Reading the interface between a minibinder and CutA

The starting design is an 80-residue helical minibinder set against CutA, a divalent-cation tolerance protein from Caulobacteraceae.

Target: MSDVVLLYTTWPDAETAEAFAAEVVADRLAACANVLGAIRSVYRWQGAIERSVETPMLLKTSAAAAEALKARLVERHPYETPCVLALPVDRARSHAGFVDWILDEAVGPGEDAS

Starting design: GKEEKLERLLSGFSELEKKKFRVKLRVYKRLYPEFRKEYIEEEGITDEEILDELVWERAKRQFERKFIGKHIDVLEKFLQ

This is the structural model for those sequences.
């Protein structure tokens, strides 16, 4: 079971992704966010192949914060069915200090209430 | 002006819903010239009324994936 979770998300543009990243890092729901370069998406919707340009973002968080982060993302995201995919992190093959930093910074609901 | 019209159309919406709509409007403004250019250059269509209709219908299909619900109605009224 992974203590660190990576969320793969996509956004309509970098401005929207960066605004969300700043909010959730400030609220300690994620340790950091990487806003990536624009991608070209191809997908099927209502029987047709559609194309769009999107901005992917990786959110590095803890298992403790991940459900709250996902809930905030669904609440804030401009799309009704946003791309949010959770990927476990192989802690044993990751840099231990970086993992520890993620766990220290992404504390989830209630940790900062004290 | 157009901003005043938008504020009237959004008057019953929460601040979060208004923010989400404005992101969606920004997406539409980006898509419109791209789709229009494709129809002109690849299909040879130059009638402005036909172009507007084709672009709106294509954008609406993408918007229904991204803009499900009442935002499509507001966008349609705003663009009129």

Binder helix 2 lies along the target's P12 to T16 and E75 to E80 stretches. Helix 3 crosses the target strands bearing Y43, W45 and E50, and the loop after it meets target E80. All structures and outcomes here are computed, not measured. Each step makes replacements in the binder and compares the result with the baseline, the best design so far.

Step 1. Relative to the baseline, is the E64R, K66H variant a tighter or a looser binder? Prediction: neither; affinity is about the same. Both positions lie in helix 3. R64, like the glutamate, only grazes target W45. H66 stays against target Y79 and adds a backbone hydrogen bond to target E80, while binder K24 loses its salt bridge to E80. The baseline stands.

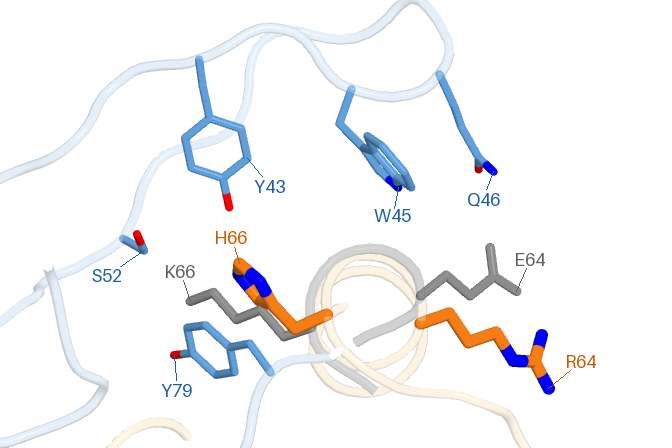
K66H and E64R near target Y43, W45, Q46, S52 and Y79, with old side chains gray, new ones orange and target residues blue. In every panel, a dashed line is a polar contact in that particular model; only those that persist from model to model count as bonds in the text.

Step 2. Are K66Y and I68H deleterious to binding? Prediction: no, they are highly advantageous. Where the lysine leans only on target Y79, Y66 also fits against Y43, S52 and E54, hydrogen-bonds to the last two, and pairs its backbone with E80. A ring tipped with a hydroxyl seems well suited to this partly aromatic, partly polar site. In the loop, H68 keeps the contact with target E80 and adds a hydrogen bond to T81. The pair shares the credit and enters the baseline.

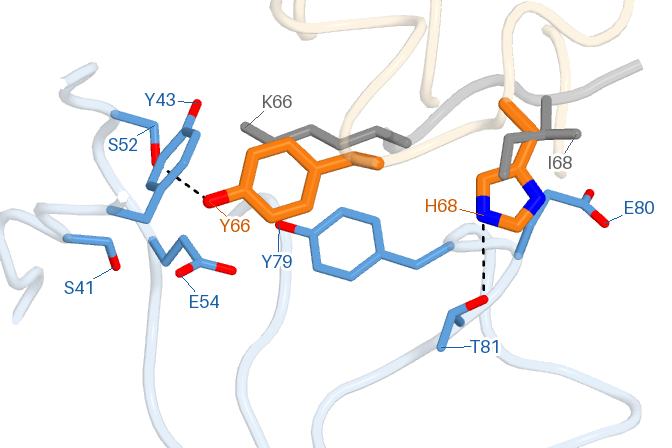
K66Y and I68H with target Y43, S52, E54, Y79, E80 and T81.

Step 3. If R61Y and F67N go in, is the complex more or less stable? Prediction: far less stable. In the baseline, R61 of helix 3 forms a salt bridge with target E50 and bonds to the W45 backbone, while loop residue F67 rests on target P78 and Y79. The variant cannot be placed reliably, so lost charge and lost nonpolar surface are only plausible causes.

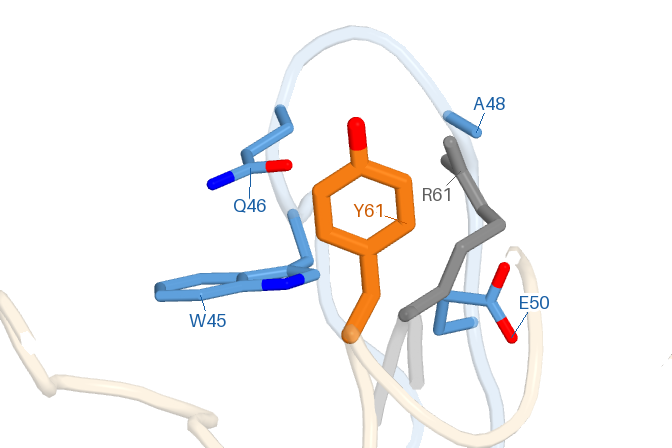
R61Y with target W45, Q46, A48 and E50.

Step 4. Does the R26K, R65V variant bind more tightly or more loosely? Prediction: far more loosely. In helix 2, K26 preserves the salt bridges to target D13 and E15 but loses arginine's hydrogen bond to T16. In helix 3, V65 still meets target Y43 and W45, though a short, branched side chain probably covers those rings less well. Either replacement could be responsible.

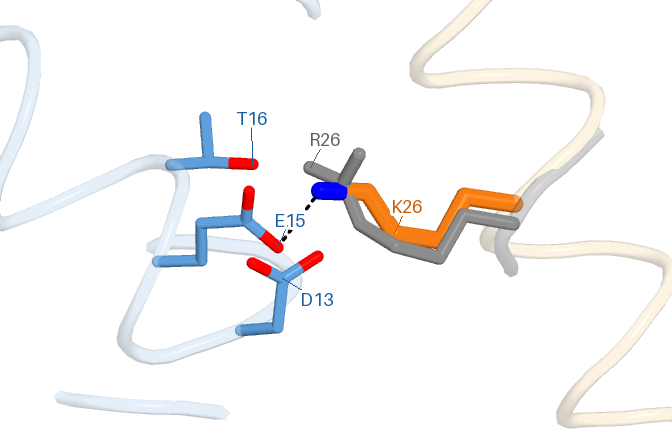
R26K with target D13, E15 and T16.

Step 5. Do V23A and R26S harm binding? Prediction: yes, severely. V23 of helix 2 normally nestles against target P12 and P78, and R26 engages the acidic D13 and E15. No dependable binding arrangement emerges for the variant, perhaps because both new side chains are too short to reach as far.

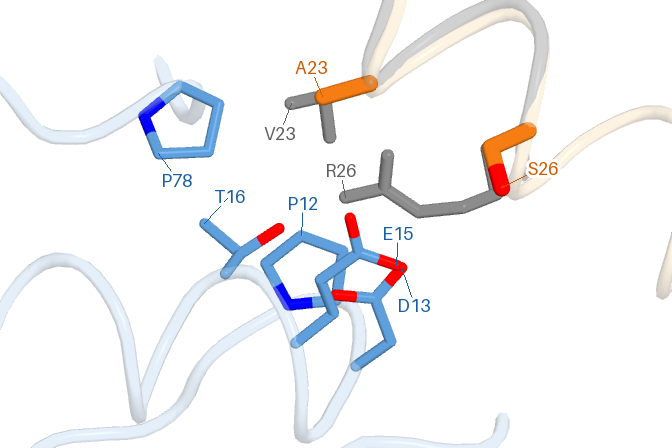
V23A and R26S, laid onto the earlier design's pose, with target P12, D13, E15, T16 and P78.

Step 6. With Y66W and F67H, does the complex gain or lose stability? Prediction: it loses a great deal. Tryptophan is bulkier than tyrosine and lacks a hydroxyl to offer target S52 and E54. Histidine presents a more polar ring to target P78 and Y79. These explanations are tentative, since the variant's position on the target is uncertain.

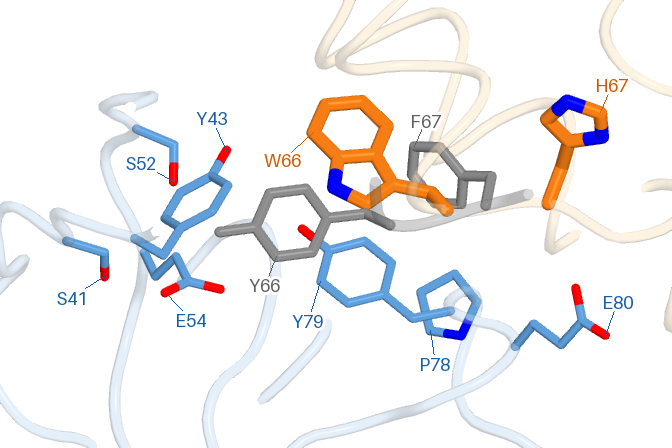
Y66W and F67H with target Y43, S52, E54, P78, Y79 and E80.

Step 7. Is the R65F, K70Y variant a tighter or a looser binder? Prediction: neither; it roughly matches the baseline. F65 lies against target Y43 and W45 as arginine does, suggesting that a broad, flat group can serve here without a charge. In helix 4, Y70 trades a salt bridge with target E80 for simple contact. Neither replacement is kept.

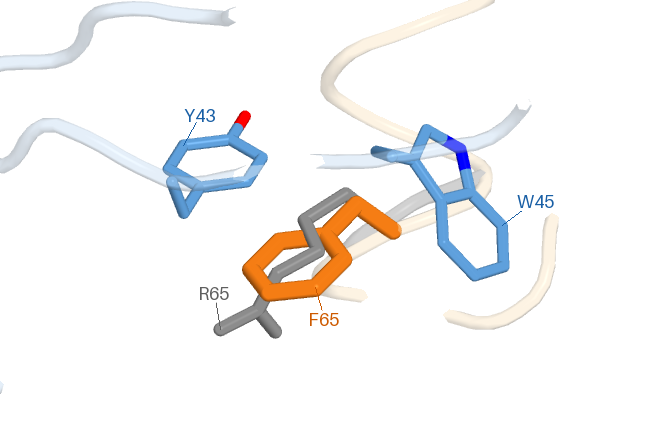
R65F with target Y43 and W45.

Step 8. Are K19E and K24L deleterious? Prediction: no, they are advantageous. Neither helix 2 position holds a steady contact with the target, before or after. Elsewhere, binder Q62 gains contact with target S52 and F67 with target P12, while H68 loses its bond to target T81. The contacts do not clearly explain the gain. Both replacements join the baseline.

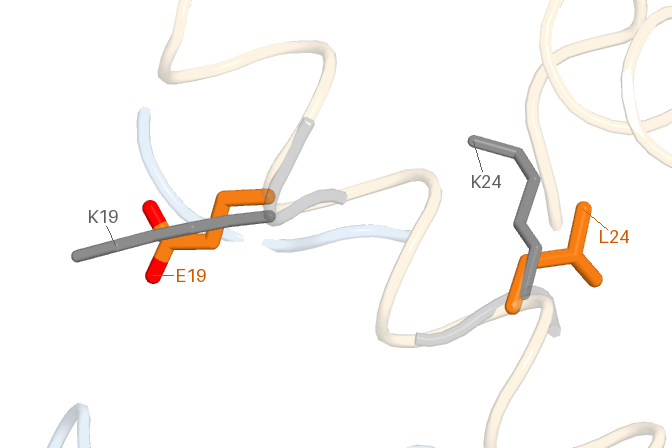
K19E and K24L, with no target residue close enough to be drawn.

Step 9. If R26V and R30Q go in, is the complex more or less stable? Prediction: less stable. V26 only brushes target D13, giving up the salt bridges to D13 and E15 and the hydrogen bond to T16. Further along helix 2, position 30 exchanges a faint contact with target P12 for one with D13. Leaving this acidic patch without its arginine is the likelier cause.

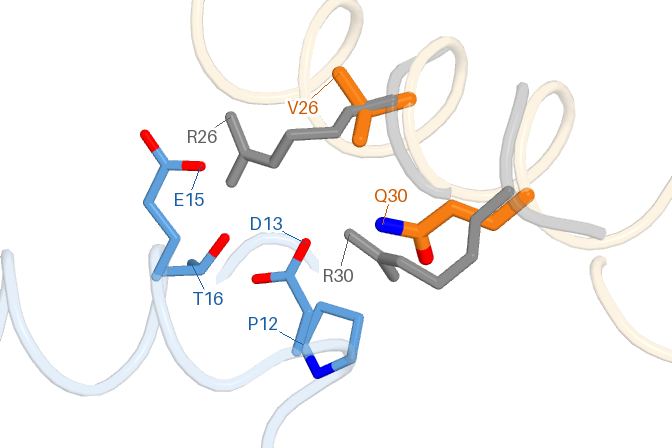
R26V and R30Q with target P12, D13, E15 and T16.

Step 10. Does the Q62E, H68S variant hold the target more tightly or more loosely? Prediction: more loosely. In helix 3, E62 keeps the contact with target S52 but brings a negative charge near a strand carrying E50 and E54. S68 scarcely reaches target E80, which the histidine lies against. Repulsion, lost contact or both may contribute.

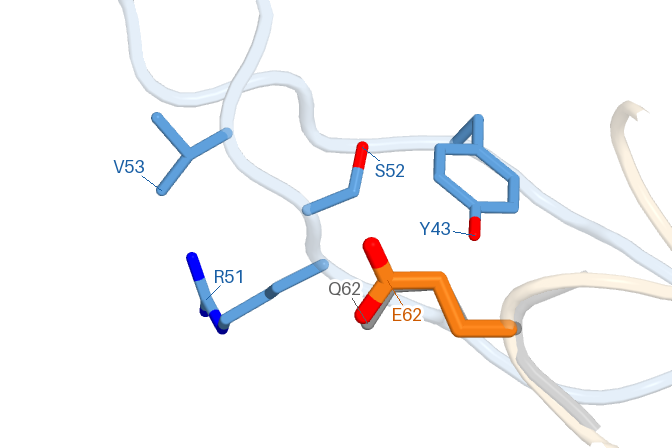
Q62E with target Y43, R51, S52 and V53.

Step 11. Do Q62L and E64S impair binding? Prediction: no, they are about neutral. L62 meets target S52 as glutamine does, so an amide appears dispensable there. S64 turns a glancing contact with target W45 into a hydrogen bond, yet the pair brings no net benefit. The baseline is unchanged.

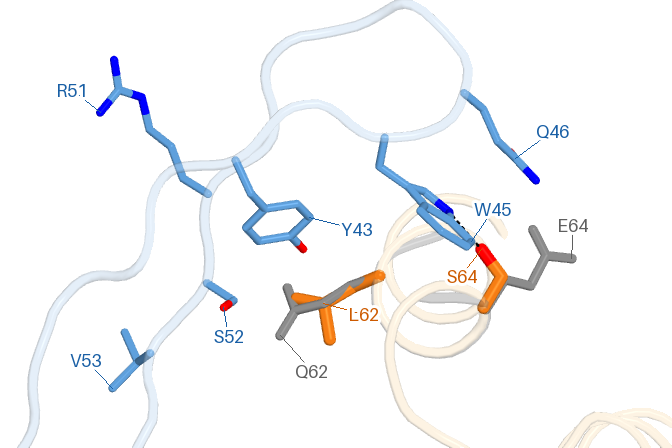
Q62L and E64S with target Y43, W45, Q46, R51, S52 and V53.

Step 12. Would V23A and F67I make the complex more or less stable? Prediction: much less stable. A23 keeps target P78 but loses P12, and I67 keeps target Y79 but loses both prolines. Binder Y66 also loses its contact with target Y43 and its bond to S52. Valine and phenylalanine seem to cover the prolines jointly, which the smaller pair cannot do.

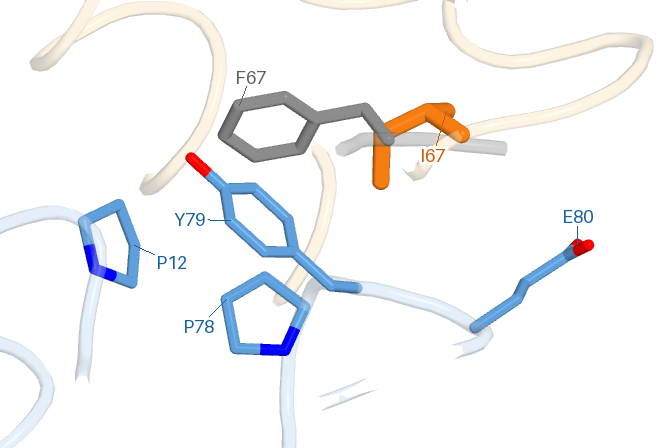
F67I with target P12, P78, Y79 and E80.

Step 13. Is the L16N, E64K variant a tighter or a looser binder? Prediction: tighter. In helix 2, leucine merely rests against target R76, whereas N16 hydrogen-bonds to R76 and to the E75 backbone. K64 still only skims target W45. The amide's fit to this polar helix end is the more visible explanation, though the charge reversal at 64 may also help. Both replacements are carried forward.

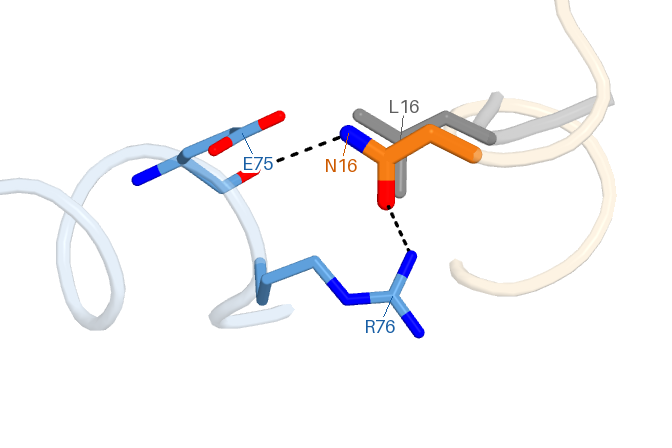
L16N with target E75 and R76.

Step 14. Are Y66K and H68S deleterious? Prediction: yes. K66 keeps the bond to target S52 and the contact with Y79, and forms a salt bridge with E54, but lacks the ring's close fit against Y43, S52 and E54. S68 again hardly meets target E80, and binder R61 loses its salt bridge to target E50. The new charge pair apparently cannot repay these losses.

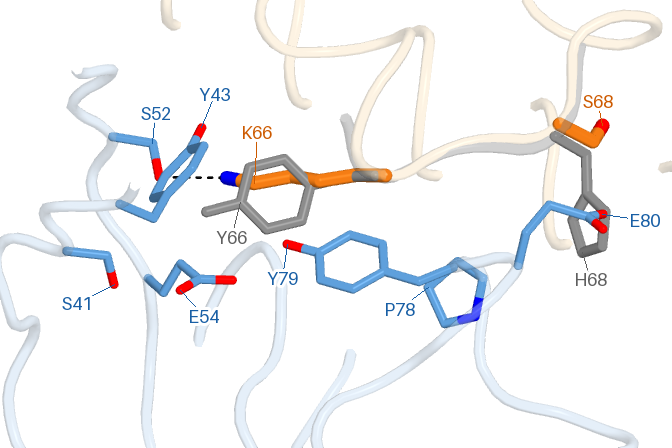
Y66K and H68S with target Y43, S52, E54, P78, Y79 and E80.

Step 15. If K20L and F67N go in, does stability rise or fall? Prediction: it falls sharply. K20 of helix 2 bonds to the target's E75 backbone and runs along R76, H77 and P78; L20 retains only P78. N67 trades the ring's nonpolar contacts for hydrogen bonds to the target backbone from H77 to Y79, and the binder shifts. New hydrogen bonds need not compensate for lost packing.

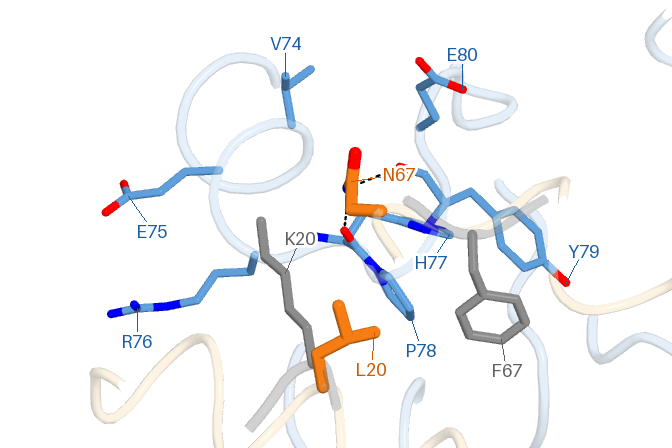
F67N and K20L with target E75, R76, H77, P78, Y79 and E80.

Step 16. Does the R61Y, Y66Q variant bind more tightly or more loosely? Prediction: more loosely. Y61 hydrogen-bonds to target E50 but forfeits the salt bridge and the bonds to W45 and Q46. Q66 bonds to target E54 and Y79 but leaves Y43 and S52. Both positions keep polar partners while seemingly engaging less of the surface.

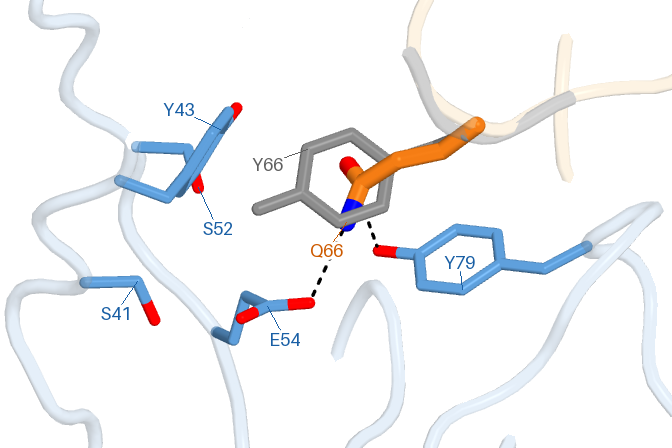
Y66Q with target S41, Y43, S52, E54 and Y79.

Step 17. Do F67L and H68N harm binding? Prediction: yes, greatly. L67 holds target P78 but loses P12 and Y79, while N68 stays against target E80 and adds a hydrogen bond through its backbone. Binder Q62 and Y66 both let go of target S52. As with isoleucine, nonpolar character alone seems insufficient at 67.

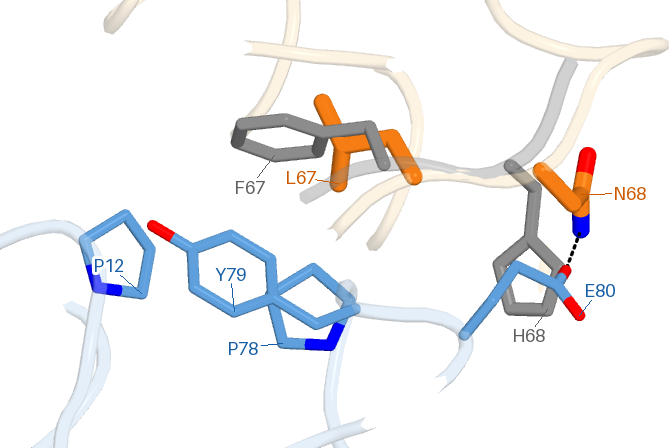
F67L and H68N with target P12, P78, Y79 and E80.

Step 18. With N16I and R65Q, is the complex more or less stable? Prediction: far less stable. I16 touches target E75, but its side chain cannot make asparagine's hydrogen bonds. Q65 still meets target Y43 and W45, probably with less flat surface than arginine or phenylalanine offers. Binder Y66 also loses its bond to target E54. The blame cannot be assigned to one replacement.

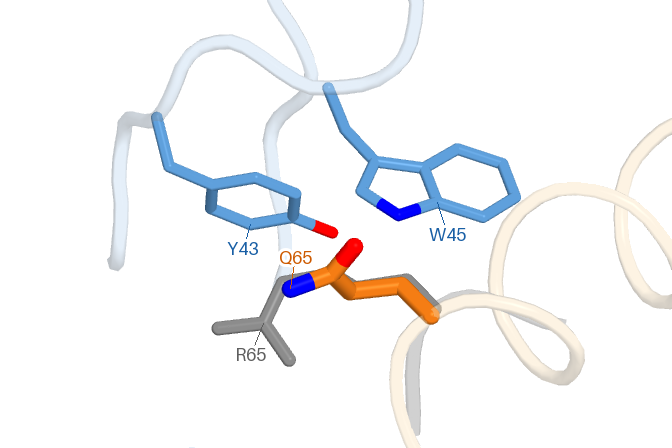
R65Q with target Y43 and W45.

Step 19. Is the R61H, Y66K variant a tighter or a looser binder? Prediction: looser. H61 lies against target W45 and Q46 and hydrogen-bonds to E50, but makes no salt bridge. K66 again pairs with target E54 while missing Y43. Arginine's charge and tyrosine's ring may both matter, and the baseline stands.

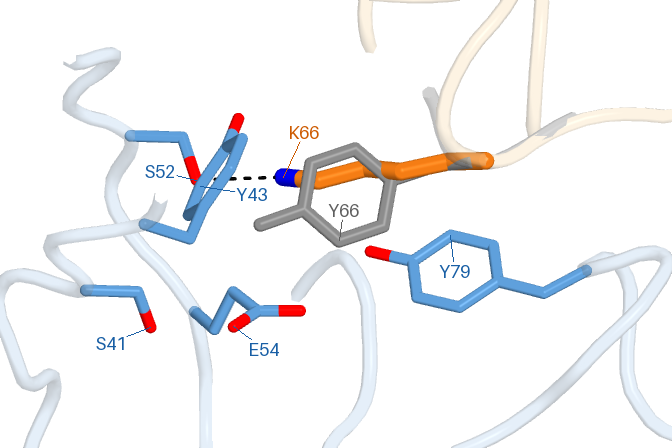
Y66K with target S41, Y43, S52, E54 and Y79.

The best design is the baseline reached at step 13, carrying L16N, K19E, K24L, E64K, K66Y and I68H. It is predicted to bind far better than the starting design, with a confidently modelled interface.

Final design: GKEEKLERLLSGFSENEKEKFRVLLRVYKRLYPEFRKEYIEEEGITDEEILDELVWERAKRQFKRYFHGKHIDVLEKFLQ

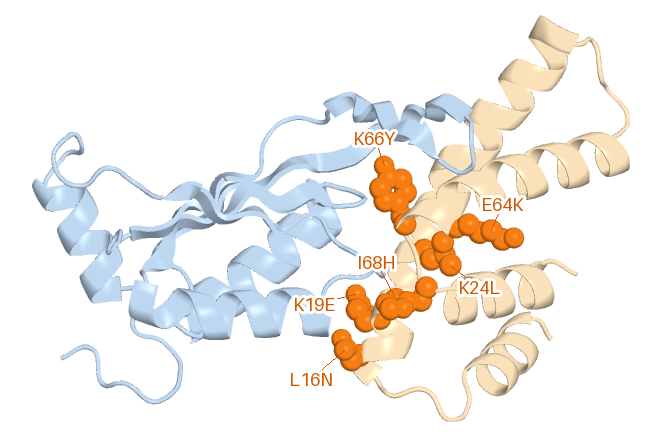
The final complex, with the target pale blue, the binder pale orange and side chains that differ from the start as orange spheres.

What does this target want? Replacements come in pairs throughout, so preferences at single positions are inferences. The predictions favor a core of binder Y66, with its ring and hydroxyl among target Y43, S52, E54 and Y79, and binder F67 and V23 over target P12 and P78. Around that core they favor arginine at 26 for target D13, E15 and T16, and at 61 for target E50. Binder N16 and K20 supply hydrogen bonds at the target's E75 helix end, and H68 rests against target E80. Position 65 appears to need a broad side chain, arginine or phenylalanine, against target Y43 and W45. Positions 64 and 70 look more forgiving, as does 62 if uncharged.

The predictions argue against shrinking 23, 65 or 68, giving up the arginines at 26 and 61, placing an acid at 62, or exchanging the rings at 66 and 67, even for side chains that add a hydrogen bond or a salt bridge.